# Reading a nanobody interface, swap by swap

The target is a putative quinol monooxygenase from Actinomycetota, possibly one domain of it: MTFICSARWTTTPDARDRVLDALMSLAAASRQEPGNLAYVVHVSDEDPGVLQIFENYVDEAAFDAHVASEHFQRWAVREAIPLLVTRERAFSRSVDAV

The starting binder is a nanobody: QVQLVETGGGLVQPGGSLKLSCAASGSHFHKTQDGWYRQAPGKQRELVATMTNGKPIKSEDSVKGRFTISRDNAKNTVYLQMNSLKPEDTAVYYCNADGNEYDESSYWGQGTQVTVSS

Modelled complex:
Amino acid sequence: MTFICSARWTTTPDARDRVLDALMSLAAASRQEPGNLAYVVHVSDEDPGVLQIFENYVDEAAFDAHVASEHFQRWAVREAIPLLVTRERAFSRSVDAV
Amino acid sequence: QVQLVETGGGLVQPGGSLKLSCAASGSHFHKTQDGWYRQAPGKQRELVATMTNGKPIKSEDSVKGRFTISRDNAKNTVYLQMNSLKPEDTAVYYCNADGNEYDESSYWGQGTQVTVSS
Repeated sequence: MTFICSARWTTTPDARDRVLDALMSLAAASRQEPGNLAYVVHVSDEDPGVLQIFENYVDEAAFDAHVASEHFQRWAVREAIPLLVTRERAFSRSVDAV
Repeated sequence: QVQLVETGGGLVQPGGSLKLSCAASGSHFHKTQDGWYRQAPGKQRELVATMTNGKPIKSEDSVKGRFTISRDNAKNTVYLQMNSLKPEDTAVYYCNADGNEYDESSYWGQGTQVTVSS
């Protein structure tokens, strides 16, 4: 079983592109983490201001390392979060091999 | 929804101290990413201090050594101790805290005003 995080970041039209730019930098660095298996940024078909992230980690400790990382603190905490309307996360465990 | 309520702001002289509180309603979070942010008039909201899973990670250079973030898990409350306050620290201060899927999204409250003037 792997550790999965599904995130949803809601933006305003004015901030959406800046948040997406920060998220692209975050994604590139996150994919280099030894414990990251996948980091996929996707956009809601219903609302282009809603940015979604599928994250897959070897275990929960690998996710904890991701959140503590310099790139998360820089691109998520410093750059993106102050521009968000809301943010949500859901955690799950893989059932099959992905 | 998680409701965030910031308190503890006020008017203070340069060199003074304040302690801000951010009480969160809702369930206790297992994995937290807590931060204090501030917004001066005409400026964008900016990070002041951050804490991950109850451990302080970084204060921004402009407040380095003067501000300390902490958390009381029993009260579900995040604090910002502000010392050696300067006029440039004048802003509305906001907290932001992460939630899990069952506690809905977090959003910004109205904040608490800190004014540092002689």

The site spans a helical patch of the target, including E60, D64, V67, F72 and Q73, and a strand running from V85 to F91. Numbering is sequential along each chain and follows no antibody scheme.

All structures and changes in binding here are computed, not measured. Each trial alters the binder and is compared with the baseline, the best design so far.

## 1. What does E to S at position 101 do?

Predicted affinity is higher, and this design becomes the baseline. In CDR3, E101 only grazes target R89, A90 and F91, whereas S101 forms a backbone-to-backbone hydrogen bond with R89. Binder N100 and Y102 also gain hydrogen bonds, to target R89 and S6. The smaller side chain may let the loop settle against the strand.

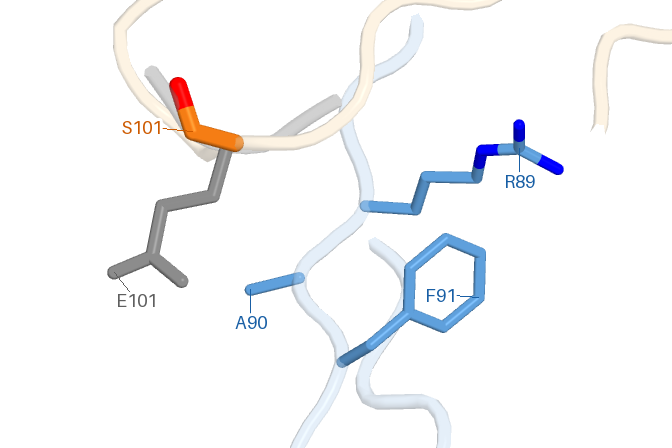
E to S at position 101 beside target R89, A90 and F91, with the old side chain gray, the new one orange and the target blue. The close-ups each come from a single predicted structure, whose polar contacts are dashed; the description keeps to bonds found in a majority of the models.

## 2. How does Y to N at position 102 fare?

The calculation disfavors it. Binder Y102 lies against target S6, R8, E88, R89 and A90 and hydrogen-bonds to the S6 backbone. The smaller asparagine keeps only A90, and nearby CDR3 hydrogen bonds to target R89 and E88 disappear. The baseline stands.

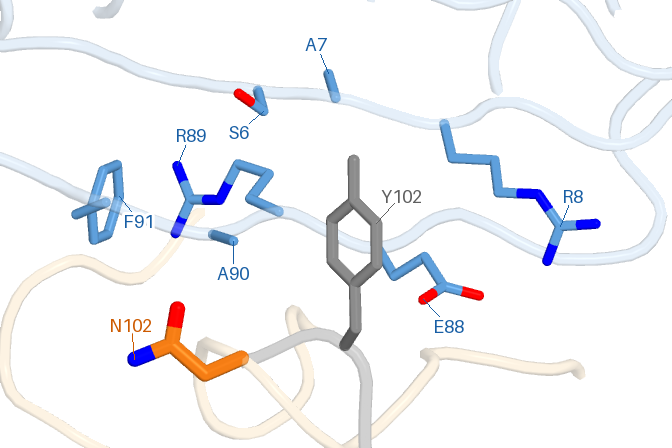
Y to N at position 102, with target S6, R8 and E88 to F91.

## 3. What comes of N to R at position 53, G to D at 99, N to D at 100 and E to Q at 104?

Predicted affinity is far lower, and the set is dropped. In the baseline, binder G99 and N100 hydrogen-bond to target R89, while N53 in CDR2 and E104 in CDR3 hardly reach the target. The variant cannot be placed reliably, so no new contacts explain the loss.

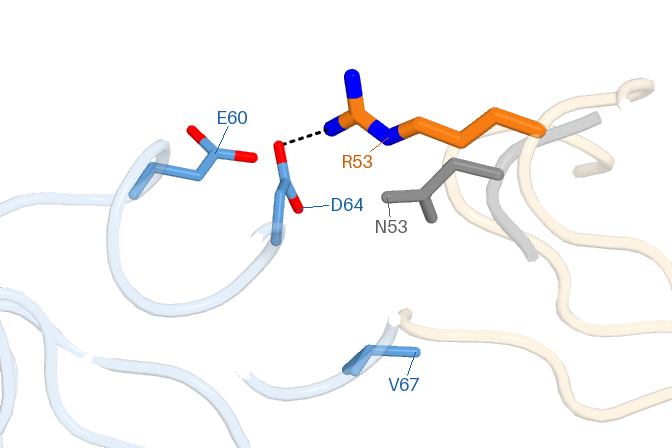
N to R at position 53, with target E60, D64 and V67.

## 4. What about H to R at position 30, Q to L at 33, Y to N at 102 and D to G at 103?

The calculation favors this set, which becomes the baseline. In CDR1, R30 forms a salt bridge with target E60, which histidine only brushed, though it also nears the like-charged target R93. L33 keeps glutamine's packing on target F72 but gives up Q73 and V77.

In CDR3, N102 now rests on target A90 and F91 and hydrogen-bonds to the F91 backbone. G103 pairs backbones with target R89, where aspartate had no lasting contact. Binder F29 also meets F91. No swap can take sole credit, but N102, disfavored alone, evidently depends on its surroundings.

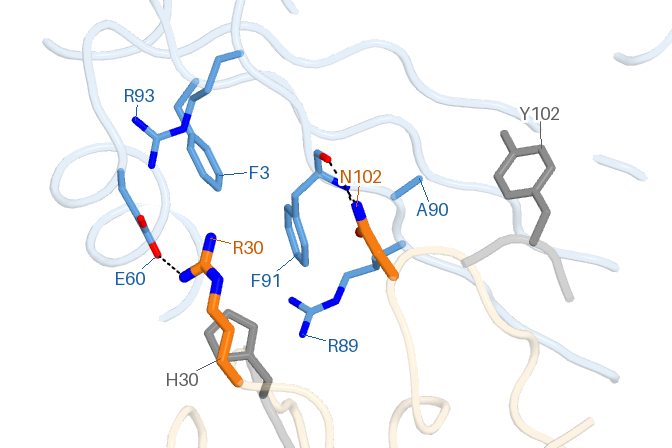
Y to N at position 102 and H to R at 30 near target E60, R89, A90, F91 and R93, with the old binder overlaid on the new pose.

## 5. What follows from R to S at position 30, L to I at 33, N to Y at 102 and S to G at 105?

Together they are predicted to be harmful and are not kept. S30 loses the salt bridge to target E60, and G105 loses serine's hydrogen bond to target E88. Y102 leaves target F91 for the patch around S6 and R8. I33 adds packing on target V67 and R89, so touching more residues at one position does not ensure a better design.

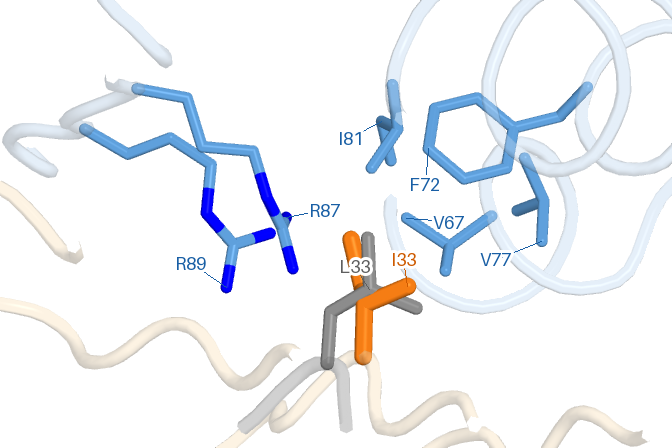
L to I at position 33, with target V67, F72, V77, R87 and R89.

## 6. What happens with F to G at position 29, K to I at 31, L to G at 33 and I to V at 57?

Predicted affinity falls sharply, leaving the baseline in place. G29 loses target F91, I31 loses lysine's salt bridges to target E60 and D64, and G33 no longer reaches target F72. In CDR2, V57 still rests on target Q73, so the loss probably comes from CDR1.

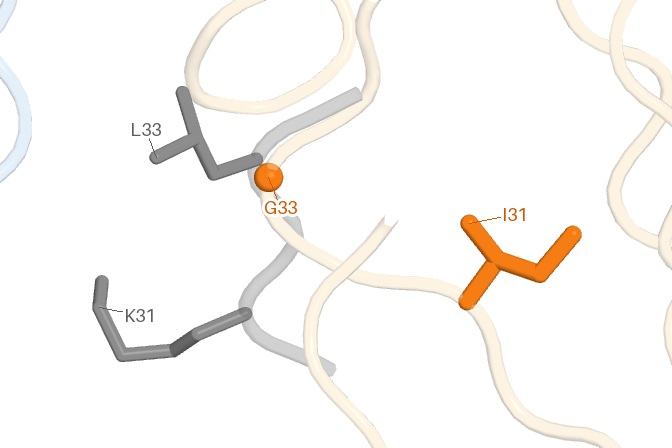
K to I at position 31 and L to G at 33, with the old binder overlaid on the new pose and no target residue near enough to draw.

## 7. How do F to L at position 29, R to E at 30, D to V at 98 and G to P at 103 fare?

The calculation strongly disfavors them, and none is kept. L29 and E30 lose their hold on target F91 and E60, respectively. In CDR3, V98 cannot form aspartate's salt bridges to target R87 and R89. P103, which has no backbone NH, touches target A90 but loses the pairing with R89. Any of these could contribute.

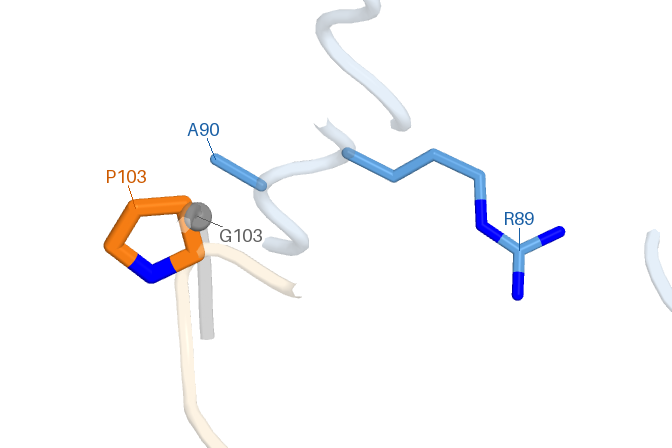
G to P at position 103, with target R89 and A90.

## 8. What do F to W at position 29, I to D at 57, G to N at 103 and Y to W at 107 do?

Predicted affinity is much lower, so the baseline stays. W29 fails to hold target F91, and N103 lacks glycine's backbone bond to target R89. D57 and W107 preserve contact with target Q73 and T86, respectively. That points toward positions 29 and 103 without isolating either.

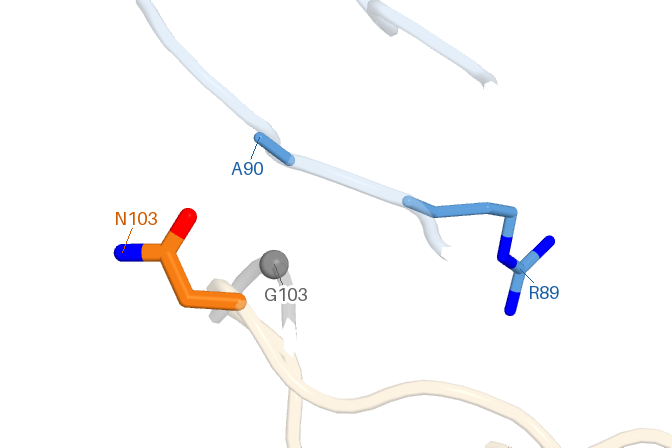
G to N at position 103, with target R89 and A90.

## 9. What does L to A at position 33 do?

This swap is predicted to be very harmful and is discarded. Leucine packs against target F72 while its backbone hydrogen-bonds to target R87. Alanine keeps neither contact, and binder F29 and K31 lose packing too. A side chain long enough to reach F72 may steady CDR1 as a whole.

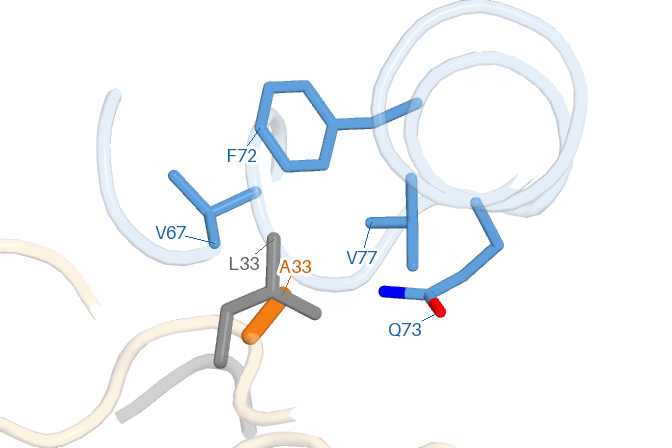
L to A at position 33 near target V67, F72, Q73 and V77, with the old binder overlaid on the new pose.

## 10. How does K to I at position 31 fare alone?

Predicted affinity is lower, and lysine stays. Binder K31 lies along target F3, F63 and F91 and forms salt bridges with target E60 and D64. Isoleucine makes no lasting contact, and new contacts from binder R30 do not compensate. This spot appears to suit a long hydrocarbon stem with a positive tip.

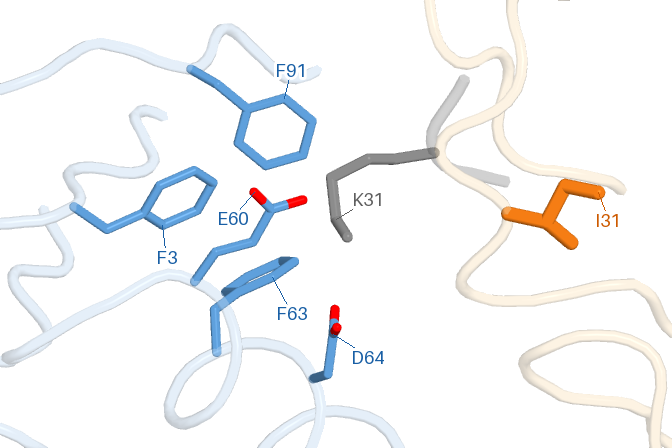
K to I at position 31, with target F3, E60, F63, D64 and F91.

## 11. What comes of N to W at position 102?

The calculation disfavors it, and asparagine remains. Tryptophan spreads over target S6 to R8 and E88 to A90 but gives up the packing and backbone hydrogen bond at F91. Binder F29 loses F91 too. In this baseline, a large ring seems to shift the loops away from that residue.

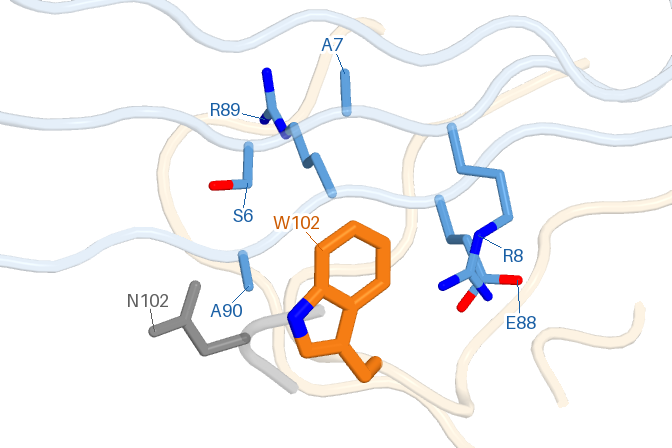
N to W at position 102 near target S6 to R8 and E88 to A90, with the old binder overlaid on the new pose.

## 12. What about D to T at position 98?

Predicted affinity is far lower, so the baseline holds. Binder D98 forms salt bridges with target R87 and R89, which neutral threonine merely skims. Losing the negative charge between these arginines is the likely cause.

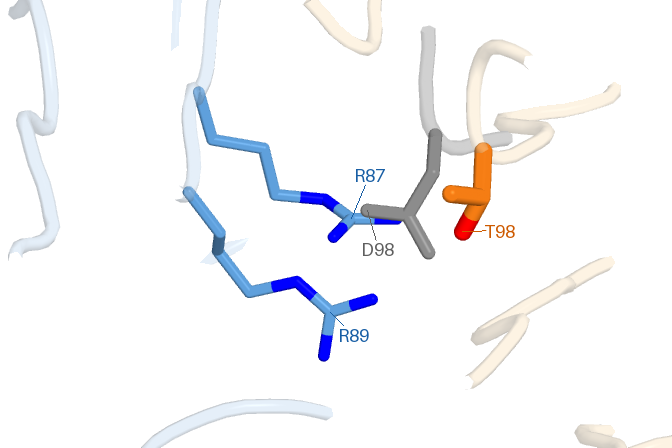
D to T at position 98, with target R87 and R89.

## 13. And D to S at position 98?

Serine is also predicted to be harmful, though less so than threonine, and is not kept. It hydrogen-bonds to target R89, which may soften the loss, but it cannot replace the salt bridges.

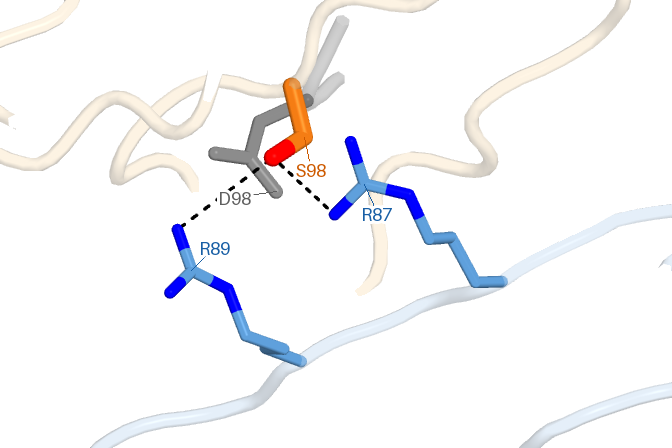
D to S at position 98, with target R87 and R89.

## 14. What does T to V at position 52 do?

The calculation favors it, making this the new baseline. Both side chains in CDR2 pack against target V67. Binder T50 gains packing on target Q73, while binder N102 loses its packing on F91. Valine replaces a hydroxyl with a methyl, which plausibly suits the nonpolar V67, although the contacts alone say little about the gain.

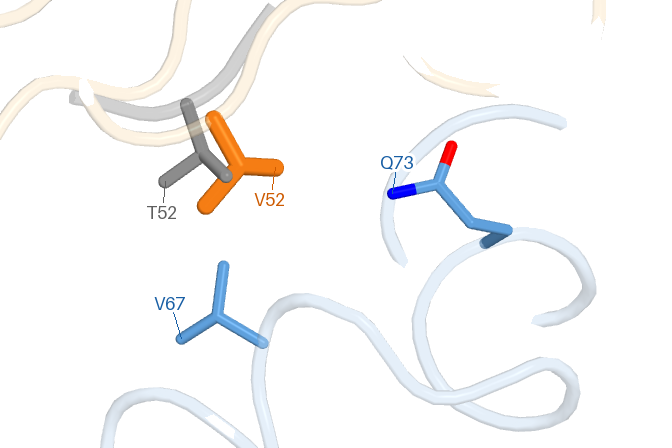
T to V at position 52, with target V67 and Q73.

## 15. What happens with L to V at position 33, V to W at 52, N to I at 53 and N to A at 102?

Predicted affinity drops steeply, and the set is discarded. V33 keeps leucine's contacts, and W52 extends from target V67 to F63 and D64. However, I53 loses asparagine's hydrogen bond to D64, A102 lets go of target A90 and F91, and binder T50 loses target Q73. Crowding by tryptophan and lost polar contacts are both plausible causes.

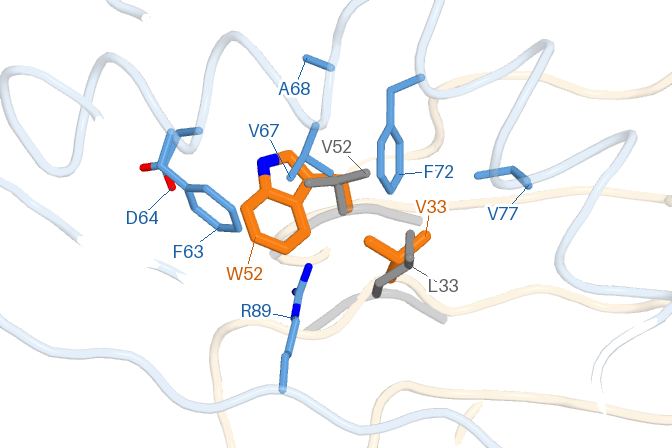
L to V at position 33 and V to W at 52, with target F63, D64, V67 and F72.

## 16. How does S to L at position 106 fare?

It is strongly disfavored by the calculation and is not kept. This CDR3 position retains its backbone pairing with target R87 but loses a hydrogen bond to T86. Farther away, binder K31 loses target E60 and F63, suggesting that the bulkier side chain shifts the whole pose.

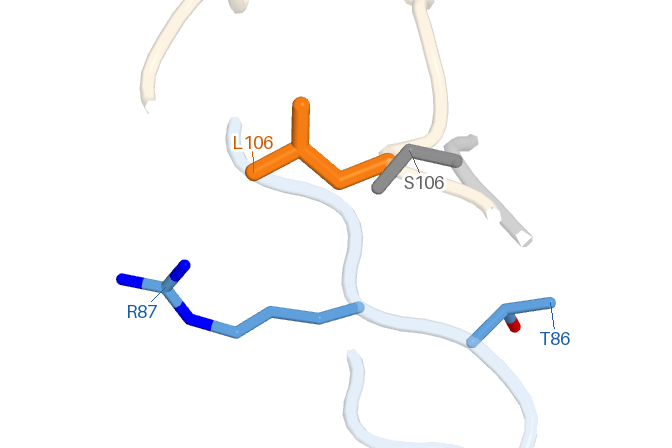
S to L at position 106, with target T86 and R87.

## The resulting design and what the target wants

The best design comes from trial 14, with far higher predicted affinity than the start and a confidently modelled interface. It carries R30, L33, V52, S101, N102 and G103: QVQLVETGGGLVQPGGSLKLSCAASGSHFRKTLDGWYRQAPGKQRELVATMVNGKPIKSEDSVKGRFTISRDNAKNTVYLQMNSLKPEDTAVYYCNADGNSNGESSYWGQGTQVTVSS

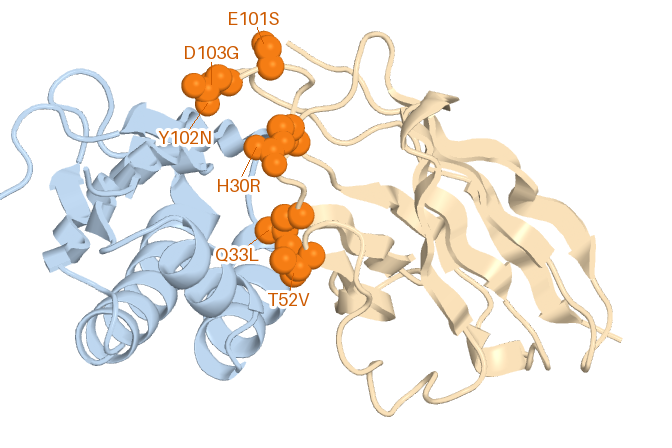
The final complex, with the target pale blue, the binder pale orange and side chains that differ from the start as orange spheres.

The predictions favor complementary charges: binder K31 against target E60 and D64, and binder D98 between target R87 and R89. They also favor moderate nonpolar side chains, leucine at 33 against target F72 and valine at 52 against target V67. Binder F29 rests on target F91, though it is never swapped alone.

Along the target strand, the calculation prefers small CDR3 residues that allow backbone hydrogen bonds, including serine at 101 and 106 and, given its accompanying swaps, asparagine at 102. Glycine at 103 fits this pattern but is not tested separately. Framework residues Y37, R45, L47 and W108 cover target V77, R78, I81 and P82, and binder E60 pairs with R78; these positions go untested.

The predictions argue against neutralizing position 31 or 98, trimming 33 to alanine, or adding bulk at 102 or 106 in this design.